# Mutating a minibinder against a Trichinella Golgi-associated PDZ and coiled-coil motif-containing protein

Target sequence: MARPTDALTGDQAQQGVCFYASLEQVEKQFDRAFVDLDLLLGQVDIEQLELTLHGRRKLTILSAAFARLIHKCQSLFHANQSYQSFIIALSV

Starting minibinder: DDDDDDDDDEELAADDEEWLTERAVEAYEEFLAQGGGASEAGDRAIVRRILDGMSPSERSSAKHAYRYAYFNAEDLSPDRREFLRLALLV

Predicted complex (target, then binder):
């Protein structure tokens, strides 16, 4: 039974809880690997400092790309919820 | 393709850098205000409280800033680096 509403339905609200919980698990896995890689880079001999600095620059670029991907996932999820609300409004 | 002297990309990154760094500094200052630095278990609890005070979307944005600051803040003290590491892992 779908009725037009200006607010999220109960199903849509639960979808948000599940979506953000899933994203948080992905971020925790990334952050654990990120910190572990930094620890390994800190163990490299000081004579290879240029290699270590280059590695950290690559990690920065990778982290920025990861953040953009997370943001894109959030944007697509919110667009999908907007379309769901629009479809429900049309089904009257 | 391997050109890394693109001024437009560097300029946009510099603007993001300042904002990202500022977000990380604000979190570290709040951590200190709550008594951070006294013990590992206490620090973990403070960081968890700070993060739990954010919505999930805000936490994701904050962690992006923390990742950036972790490698790129020019005057990153050992204490601030340890805070950022803890904030990422909690």
């Amino acid at each position: 039974m779908a009725r037009p509403t200006d607010a999220l339905t109960g199903d849509q609200a639960q979808q948000g809880v599940c979506f953000y919980a899933s994203l948080e698990q992905v971020e925790k896995q990334f952050d654990r690997a990120f910190v572990d890689l930094d620890l390994l880079l800190g163990q490299v001999d000081i004579e290879q400092l240029e290699l270590t600095l280059h590695g950290r620059r690559k990690l920065t670029i990778l982290s920025a790309a990861f953040a953009r991907l997370i943001h894109k996932c959030q944007s697509l999820f919110h667009a999908n919820q907007s379309y769901q609300s629009f479809i429900i409004a049309l089904s009257v | 393709d391997d050109d890394d002297d693109d001024d437009d990309d560097e300029e946009l990154a510099a603007d993001d850098e300042e904002w990202l760094t500022e977000r990380a500094v604000e979190a570290y200052e709040e951590f200190l205000a709550q008594g951070g630095g006294a013990s590992e278990a206490g620090d973990r609890a403070i960081v968890r409280r700070i993060l739990d005070g954010m919505s999930p979307s805000e936490r994701s944005s904050a962690k992006h800033a923390y990742r950036y600051a972790y490698f790129n803040a020019e005057d990153l003290s050992p204490d601030r680096r340890e805070f950022l590491r803890l904030a990422l892992l909690v």

All structures here are predictions, and every effect on binding is computed from them rather than measured.

## R85K

What happens when lysine replaces R85 in the binder's fourth helix?

The mutation is predicted to be tolerated. Both side chains are long and positive, and both rest against the target's V35, which probably makes them interchangeable here. The starting design remains the current lead.

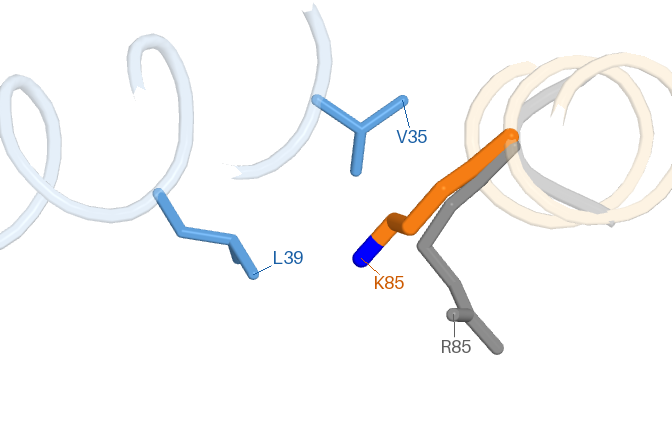
R85K beside the target's V35 and L39, with the old side chain gray, the new one orange and target residues blue. Here and below, any dashes link polar atoms that lie close in one sampled model; a bond that most other predictions lack is treated as absent in the text.

## S57P

How does proline fare at position 57, in the binder's third helix?

It is predicted to be advantageous. Serine only grazes the target's Y20 and Q74, whereas proline sits against Y20. Its nonpolar ring plausibly makes a better partner for an aromatic side chain. This variant becomes the current lead.

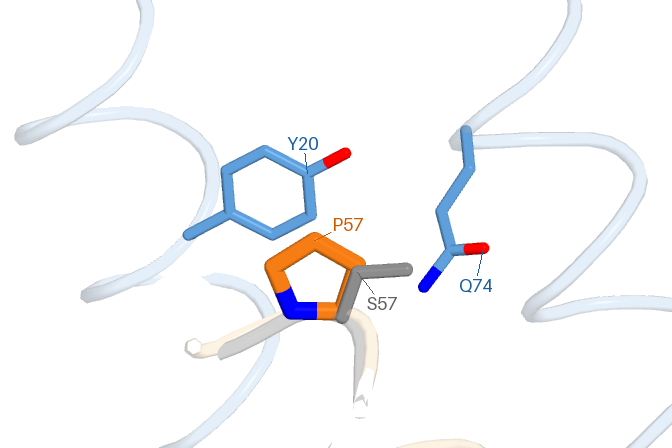
S57P with the target's Y20 and Q74.

## Y70R

Further along that helix, what does arginine do in place of Y70?

The prediction is that it is damaging. Tyrosine lies against the target's F34 and D38 and hydrogen-bonds to D38. Arginine forms a salt bridge with D38 but leaves F34. The binder's R67 also shifts, gaining a hydrogen bond to the target's S63 while losing its salt bridge to E27 and its contact with F66. A charged group seems a poor fit beside F34, even with an acid nearby. The current lead stays.

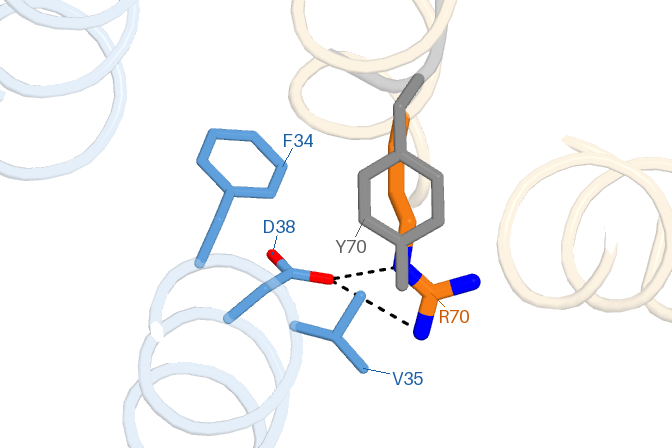
Y70R with the target's F34, V35 and D38.

## L89M

What follows when L89, at the end of the binder's fourth helix, becomes methionine?

This mutation is predicted to be severely damaging. Leucine touches the target's R32 and V35, while methionine keeps only V35, and the binder's Y70 loses contact with the target's F34. The longer side chain may sit awkwardly, though these modest changes hardly explain so large an effect. Leucine is kept.

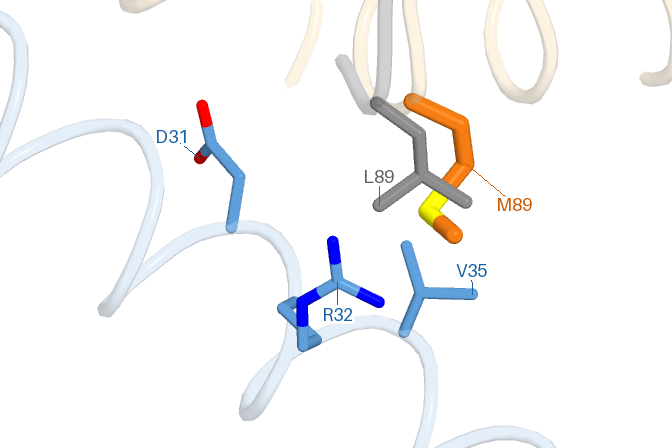
L89M with the target's D31, R32 and V35.

## L89E

And what about glutamate at the same position?

It too is predicted to be severely damaging. Glutamate loses the target's R32, despite their opposite charges, and only brushes V35. A new contact between the binder's F71 and the target's T60 does not compensate. A carboxylate is probably unwelcome beside nonpolar V35 and near acidic D31. The current lead is unchanged.

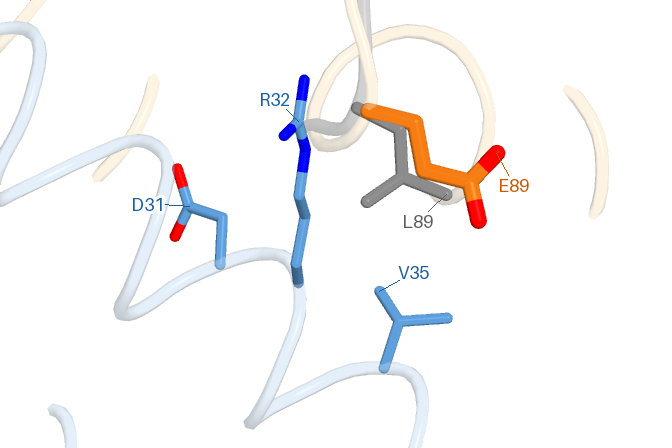
L89E with the target's D31, R32 and V35.

## L88Y

One residue earlier, how does tyrosine compare with the binder's L88?

The variant is predicted to be highly damaging and is dropped. Leucine nestles against the target's D31 and F34, but with tyrosine the binder cannot be placed reliably on the target. The larger, rigid ring may not fit, although there is no dependable structure to confirm a clash.

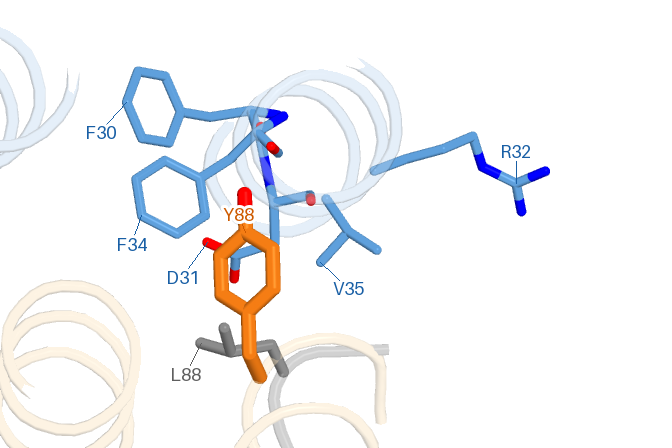
L88Y laid onto the earlier design's pose, near the target's D31, F34 and V35.

## R81L

What is the effect of leucine in place of R81, also in the binder's fourth helix?

The modelled effect is damaging. Arginine forms a salt bridge with the target's D38 while lying close to the like-charged R56. Leucine makes no lasting contact with the target. The lost attraction apparently outweighs any relief from repulsion, and R81 stays.

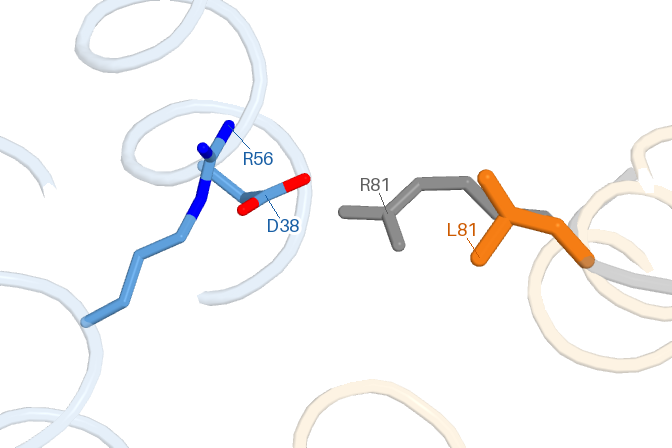
R81L with the target's D38 and R56.

## P56M

How does the design respond to methionine at P56, in its third helix?

The mutation is predicted to be damaging. Both residues contact the target's Y20, so the contacts do not explain the result. Proline's rigidity may help shape this part of the helix, and the current lead keeps it.

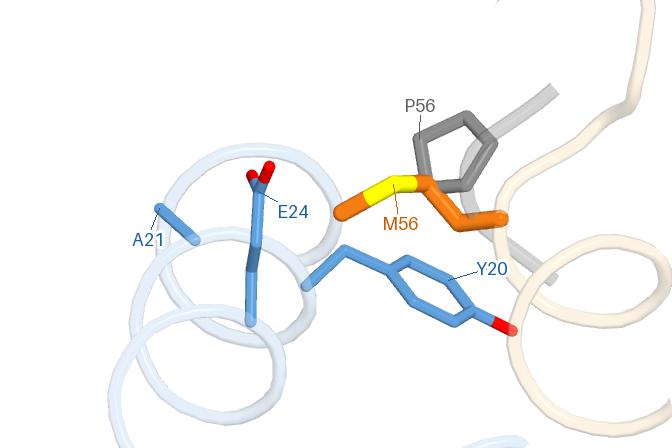
P56M with the target's Y20, A21 and E24.

## L89N

Back at binder position 89, what does asparagine do?

It is predicted to be strongly damaging. Leucine's contacts with the target's R32 and V35 disappear, and nothing steady replaces them. A polar amide probably suits the surface of V35 poorly, and asparagine also tends to weaken helices. The variant is set aside.

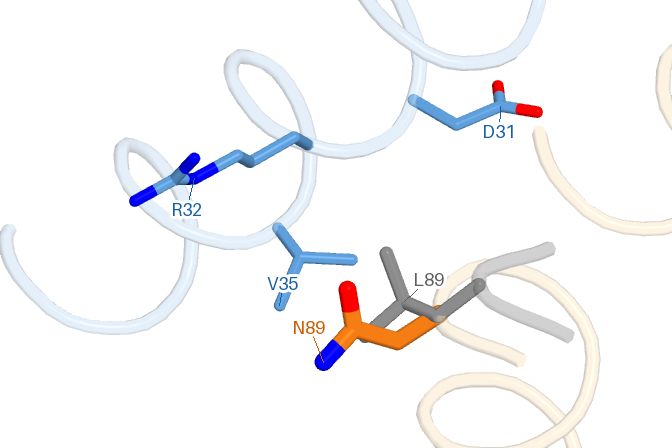
L89N with the target's D31, R32 and V35.

## R67M/R81V/R85N/L89R

What happens when R67, in the binder's third helix, changes together with R81, R85 and L89 in the fourth?

The combination is predicted to be severely damaging, and the binder has no trustworthy placement. In the current lead, R67 forms salt bridges with the target's E27 and D31 and lies against F30, F34, S63 and F66. The other original residues reach the target's D38, V35 and R32. With so much altered, no single mutation can be blamed, and none is carried forward.

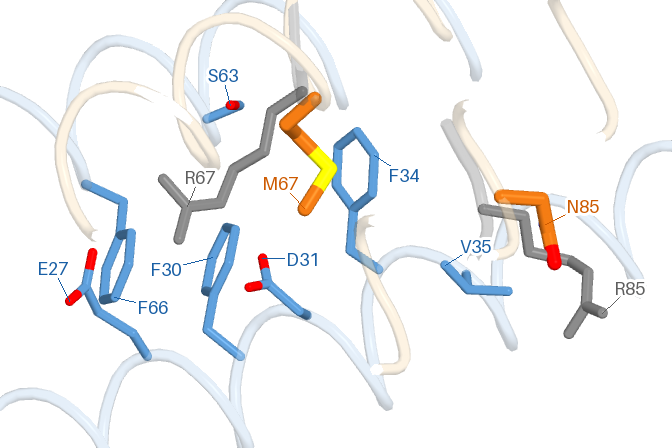
R67M and R85N laid onto the earlier design's pose, near the target's E27, F30, D31, F34 and V35.

## E10Y

In the binder's first helix, what comes of exchanging E10 for tyrosine?

The exchange is predicted to be damaging. Neither residue has a stable contact with the target, yet the binder's Y70 loses touch with the target's F34. Any effect is presumably indirect, and its cause is unclear. E10 is retained.

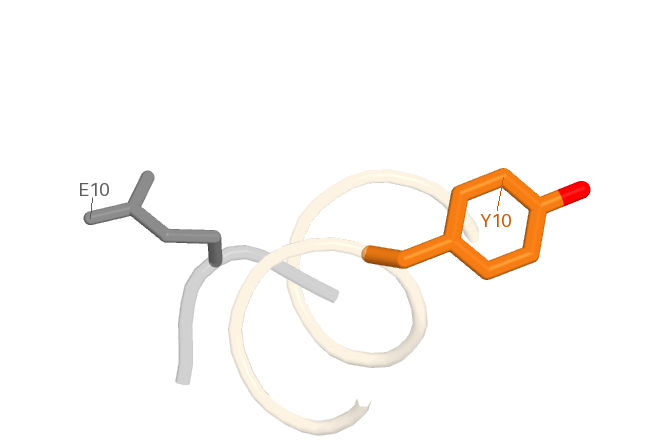
E10Y, with the old binder laid onto the new pose and no target residue close enough to draw.

## E10D/P57S/Y70W/V90A

How does a variant fare with tryptophan at 70, serine restored at 57 and small changes near both ends of the binder?

Together these mutations are predicted to be damaging. Tryptophan keeps tyrosine's contacts with the target's F34 and D38, including the hydrogen bond, and adds V35. However, the binder's R81 moves away from the target's D38 and R56, and its R85 leaves V35. Serine again only skims the target's Y20 and Q74. Position 10 stays clear of the target, and position 90 still just grazes its K28.

Undoing S57P probably contributes, and tryptophan may crowd its neighbors, but the effects cannot be separated. The current lead stands.

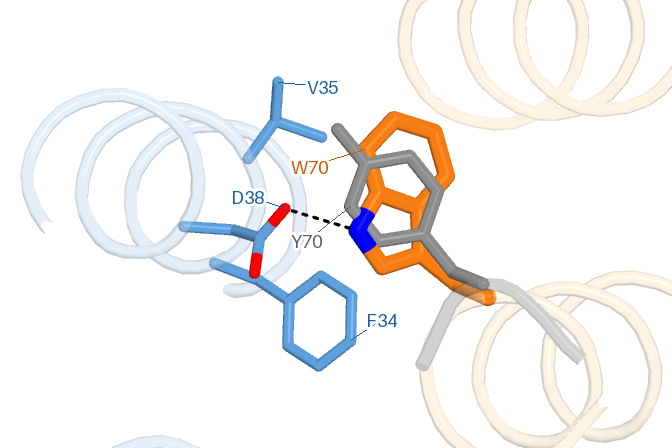
Y70W with the target's F34, V35 and D38.

## Y70L

What does leucine alone do at binder position 70?

It is predicted to be highly advantageous. Leucine still contacts the target's F34 and D38 but gives up the hydrogen bond. Around it, the binder's R85 gains a salt bridge with D38, its F71 reaches the target's L41, and its N72 settles against T60.

A smaller nonpolar side chain may let the helices fit more closely and free D38 for another partner. That would also agree with the results for arginine and the tryptophan-containing variant. This design, carrying S57P/Y70L, is now the current lead.

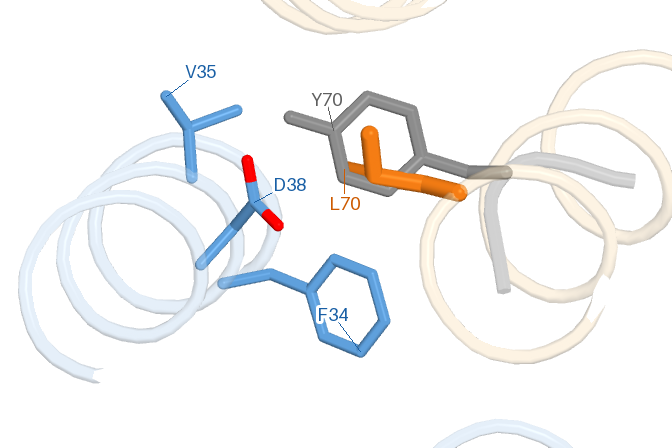
Y70L with the target's F34, V35 and D38.

## I46V/R59A/K63R/F71Q

What results from pairing I46V in the binder's second helix with R59A, K63R and F71Q in the third?

The set is predicted to be advantageous. Phenylalanine at 71 touches the target's F34, L37, D38, L41, R56 and L59. Glutamine gives up L37 and L41 but hydrogen-bonds to D38 and R56, as an amide that both donates and accepts can. Arginine at 63 preserves the salt bridge with the target's D31 and adds contact with E27. R59A removes a salt bridge with the target's E24, while position 46 stays off the interface.

Elsewhere, the binder's R67 trades contact with the target's F66 for a hydrogen bond to S63, L70 leaves the target's F34, and N72 lies less snugly against its T60. The new interactions may outweigh these losses, but no mutation can be credited alone. The whole set enters the current lead.

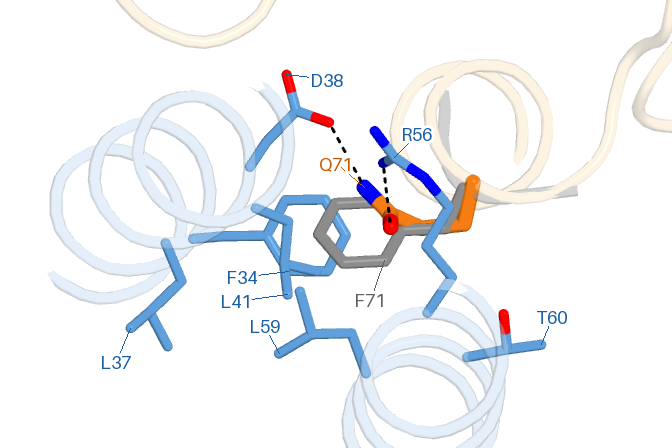
F71Q with the target's F34, L37, D38, L41, R56 and L59.

## E11D

What does shortening E11 to aspartate do in the binder's first helix?

The change is predicted to be tolerated. It preserves the charge at a position with no persistent target contact, which probably explains why little happens. The current lead keeps E11.

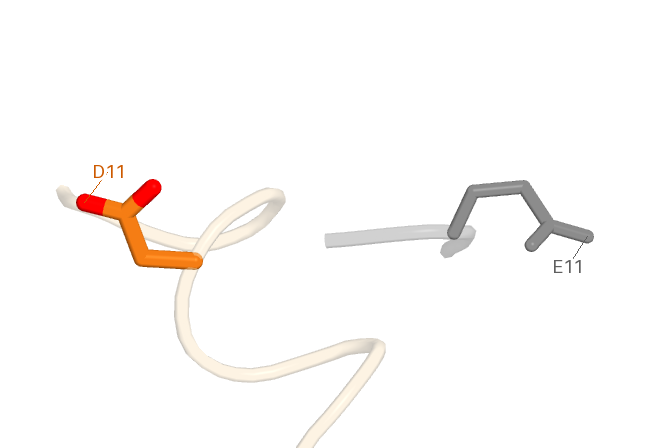
E11D, with the old binder laid onto the new pose and no target residue near enough to show.

## R67I

How does isoleucine perform in place of the binder's R67?

This mutation is predicted to be severely damaging, leaving the binder's placement uncertain. Arginine lies along the target's F30, F34 and S63, forms a salt bridge with D31 and hydrogen-bonds to S63. Isoleucine offers nonpolar surface but lacks the reach and charged tip that this site appears to need. It is not adopted.

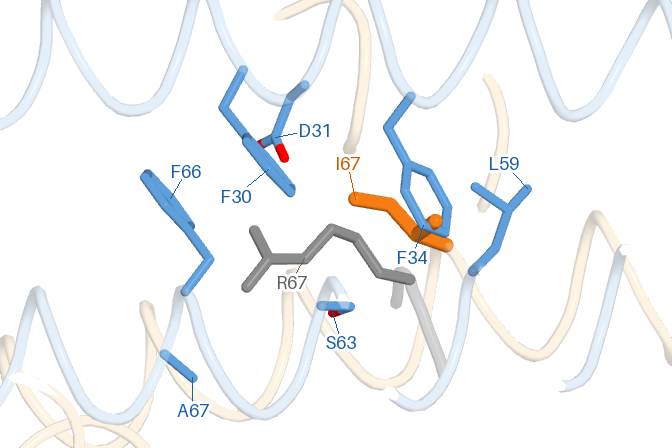
R67I laid onto the earlier design's pose, near the target's F30, D31, F34 and S63.

## R67S

And what of serine at that position?

The modelled outcome is again severely damaging, with no reliable bound arrangement. Serine can hydrogen-bond, but it is too short to cover the target's F30 and F34 and has no charge for D31. Together with isoleucine, it suggests that neither polarity nor nonpolar bulk is enough alone. R67 remains.

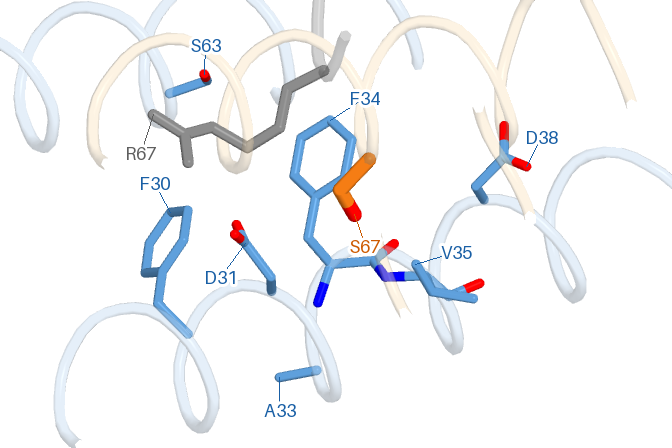
R67S laid onto the earlier design's pose, near the target's F30, D31, F34 and S63.

## L89A

What happens when the binder's L89 is trimmed to alanine?

The mutation is predicted to be tolerated. Alanine loses the target's V35 and only brushes R32, so leucine's contacts appear dispensable in this design. Methionine, glutamate and asparagine may have suffered more from what they introduce than from what they remove. They were tested on an earlier lead, however, and the interface may since have become more forgiving. The current lead keeps leucine.

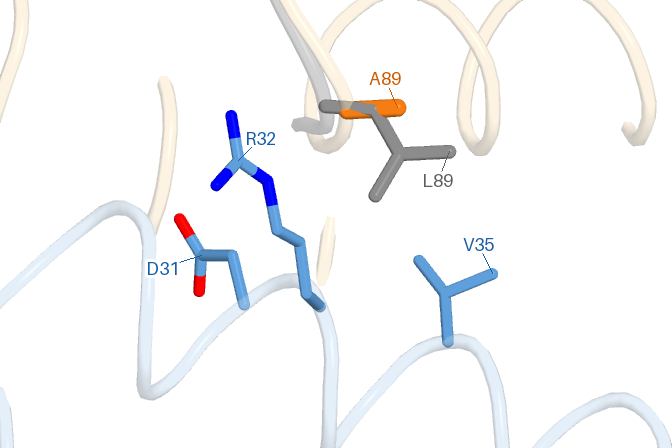
L89A with the target's D31, R32 and V35.

## The final design

The best design overall carries I46V/S57P/R59A/K63R/Y70L/F71Q. Its interface is modelled with confidence, and it is predicted to be far better than the starting design.

Final sequence: DDDDDDDDDEELAADDEEWLTERAVEAYEEFLAQGGGASEAGDRAVVRRILDGMSPPEASSARHAYRYALQNAEDLSPDRREFLRLALLV

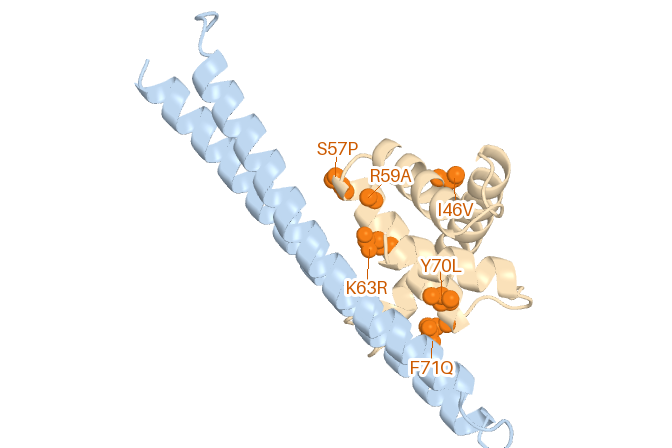
The final complex, with the target pale blue, the binder pale orange and side chains that differ from the start as orange spheres.

## What this target wants from a binder

The predictions favor a binder whose third and fourth helices cover the target's helical surface around F30, D31, F34, V35 and D38. Arginine at binder position 67 appears central, combining a long stem against the phenylalanines with a charge for D31. A compact nonpolar leucine is favored at 70, and prolines at 56 and 57 suit the target's Y20.

Positive side chains complement the target's acids, with the binder's R63 meeting D31 and R85 meeting D38. R81 is also preferred to leucine. Q71 hydrogen-bonds to the target's D38 and R56, although it and R63 are supported only as part of a combined variant. The binder's L88 and L89 cover V35, with alanine tolerated at 89 in the final design.

The predictions argue against shortening and neutralizing R67, placing arginine or a large ring at 70, putting tyrosine at 88, and using methionine, glutamate or asparagine at 89.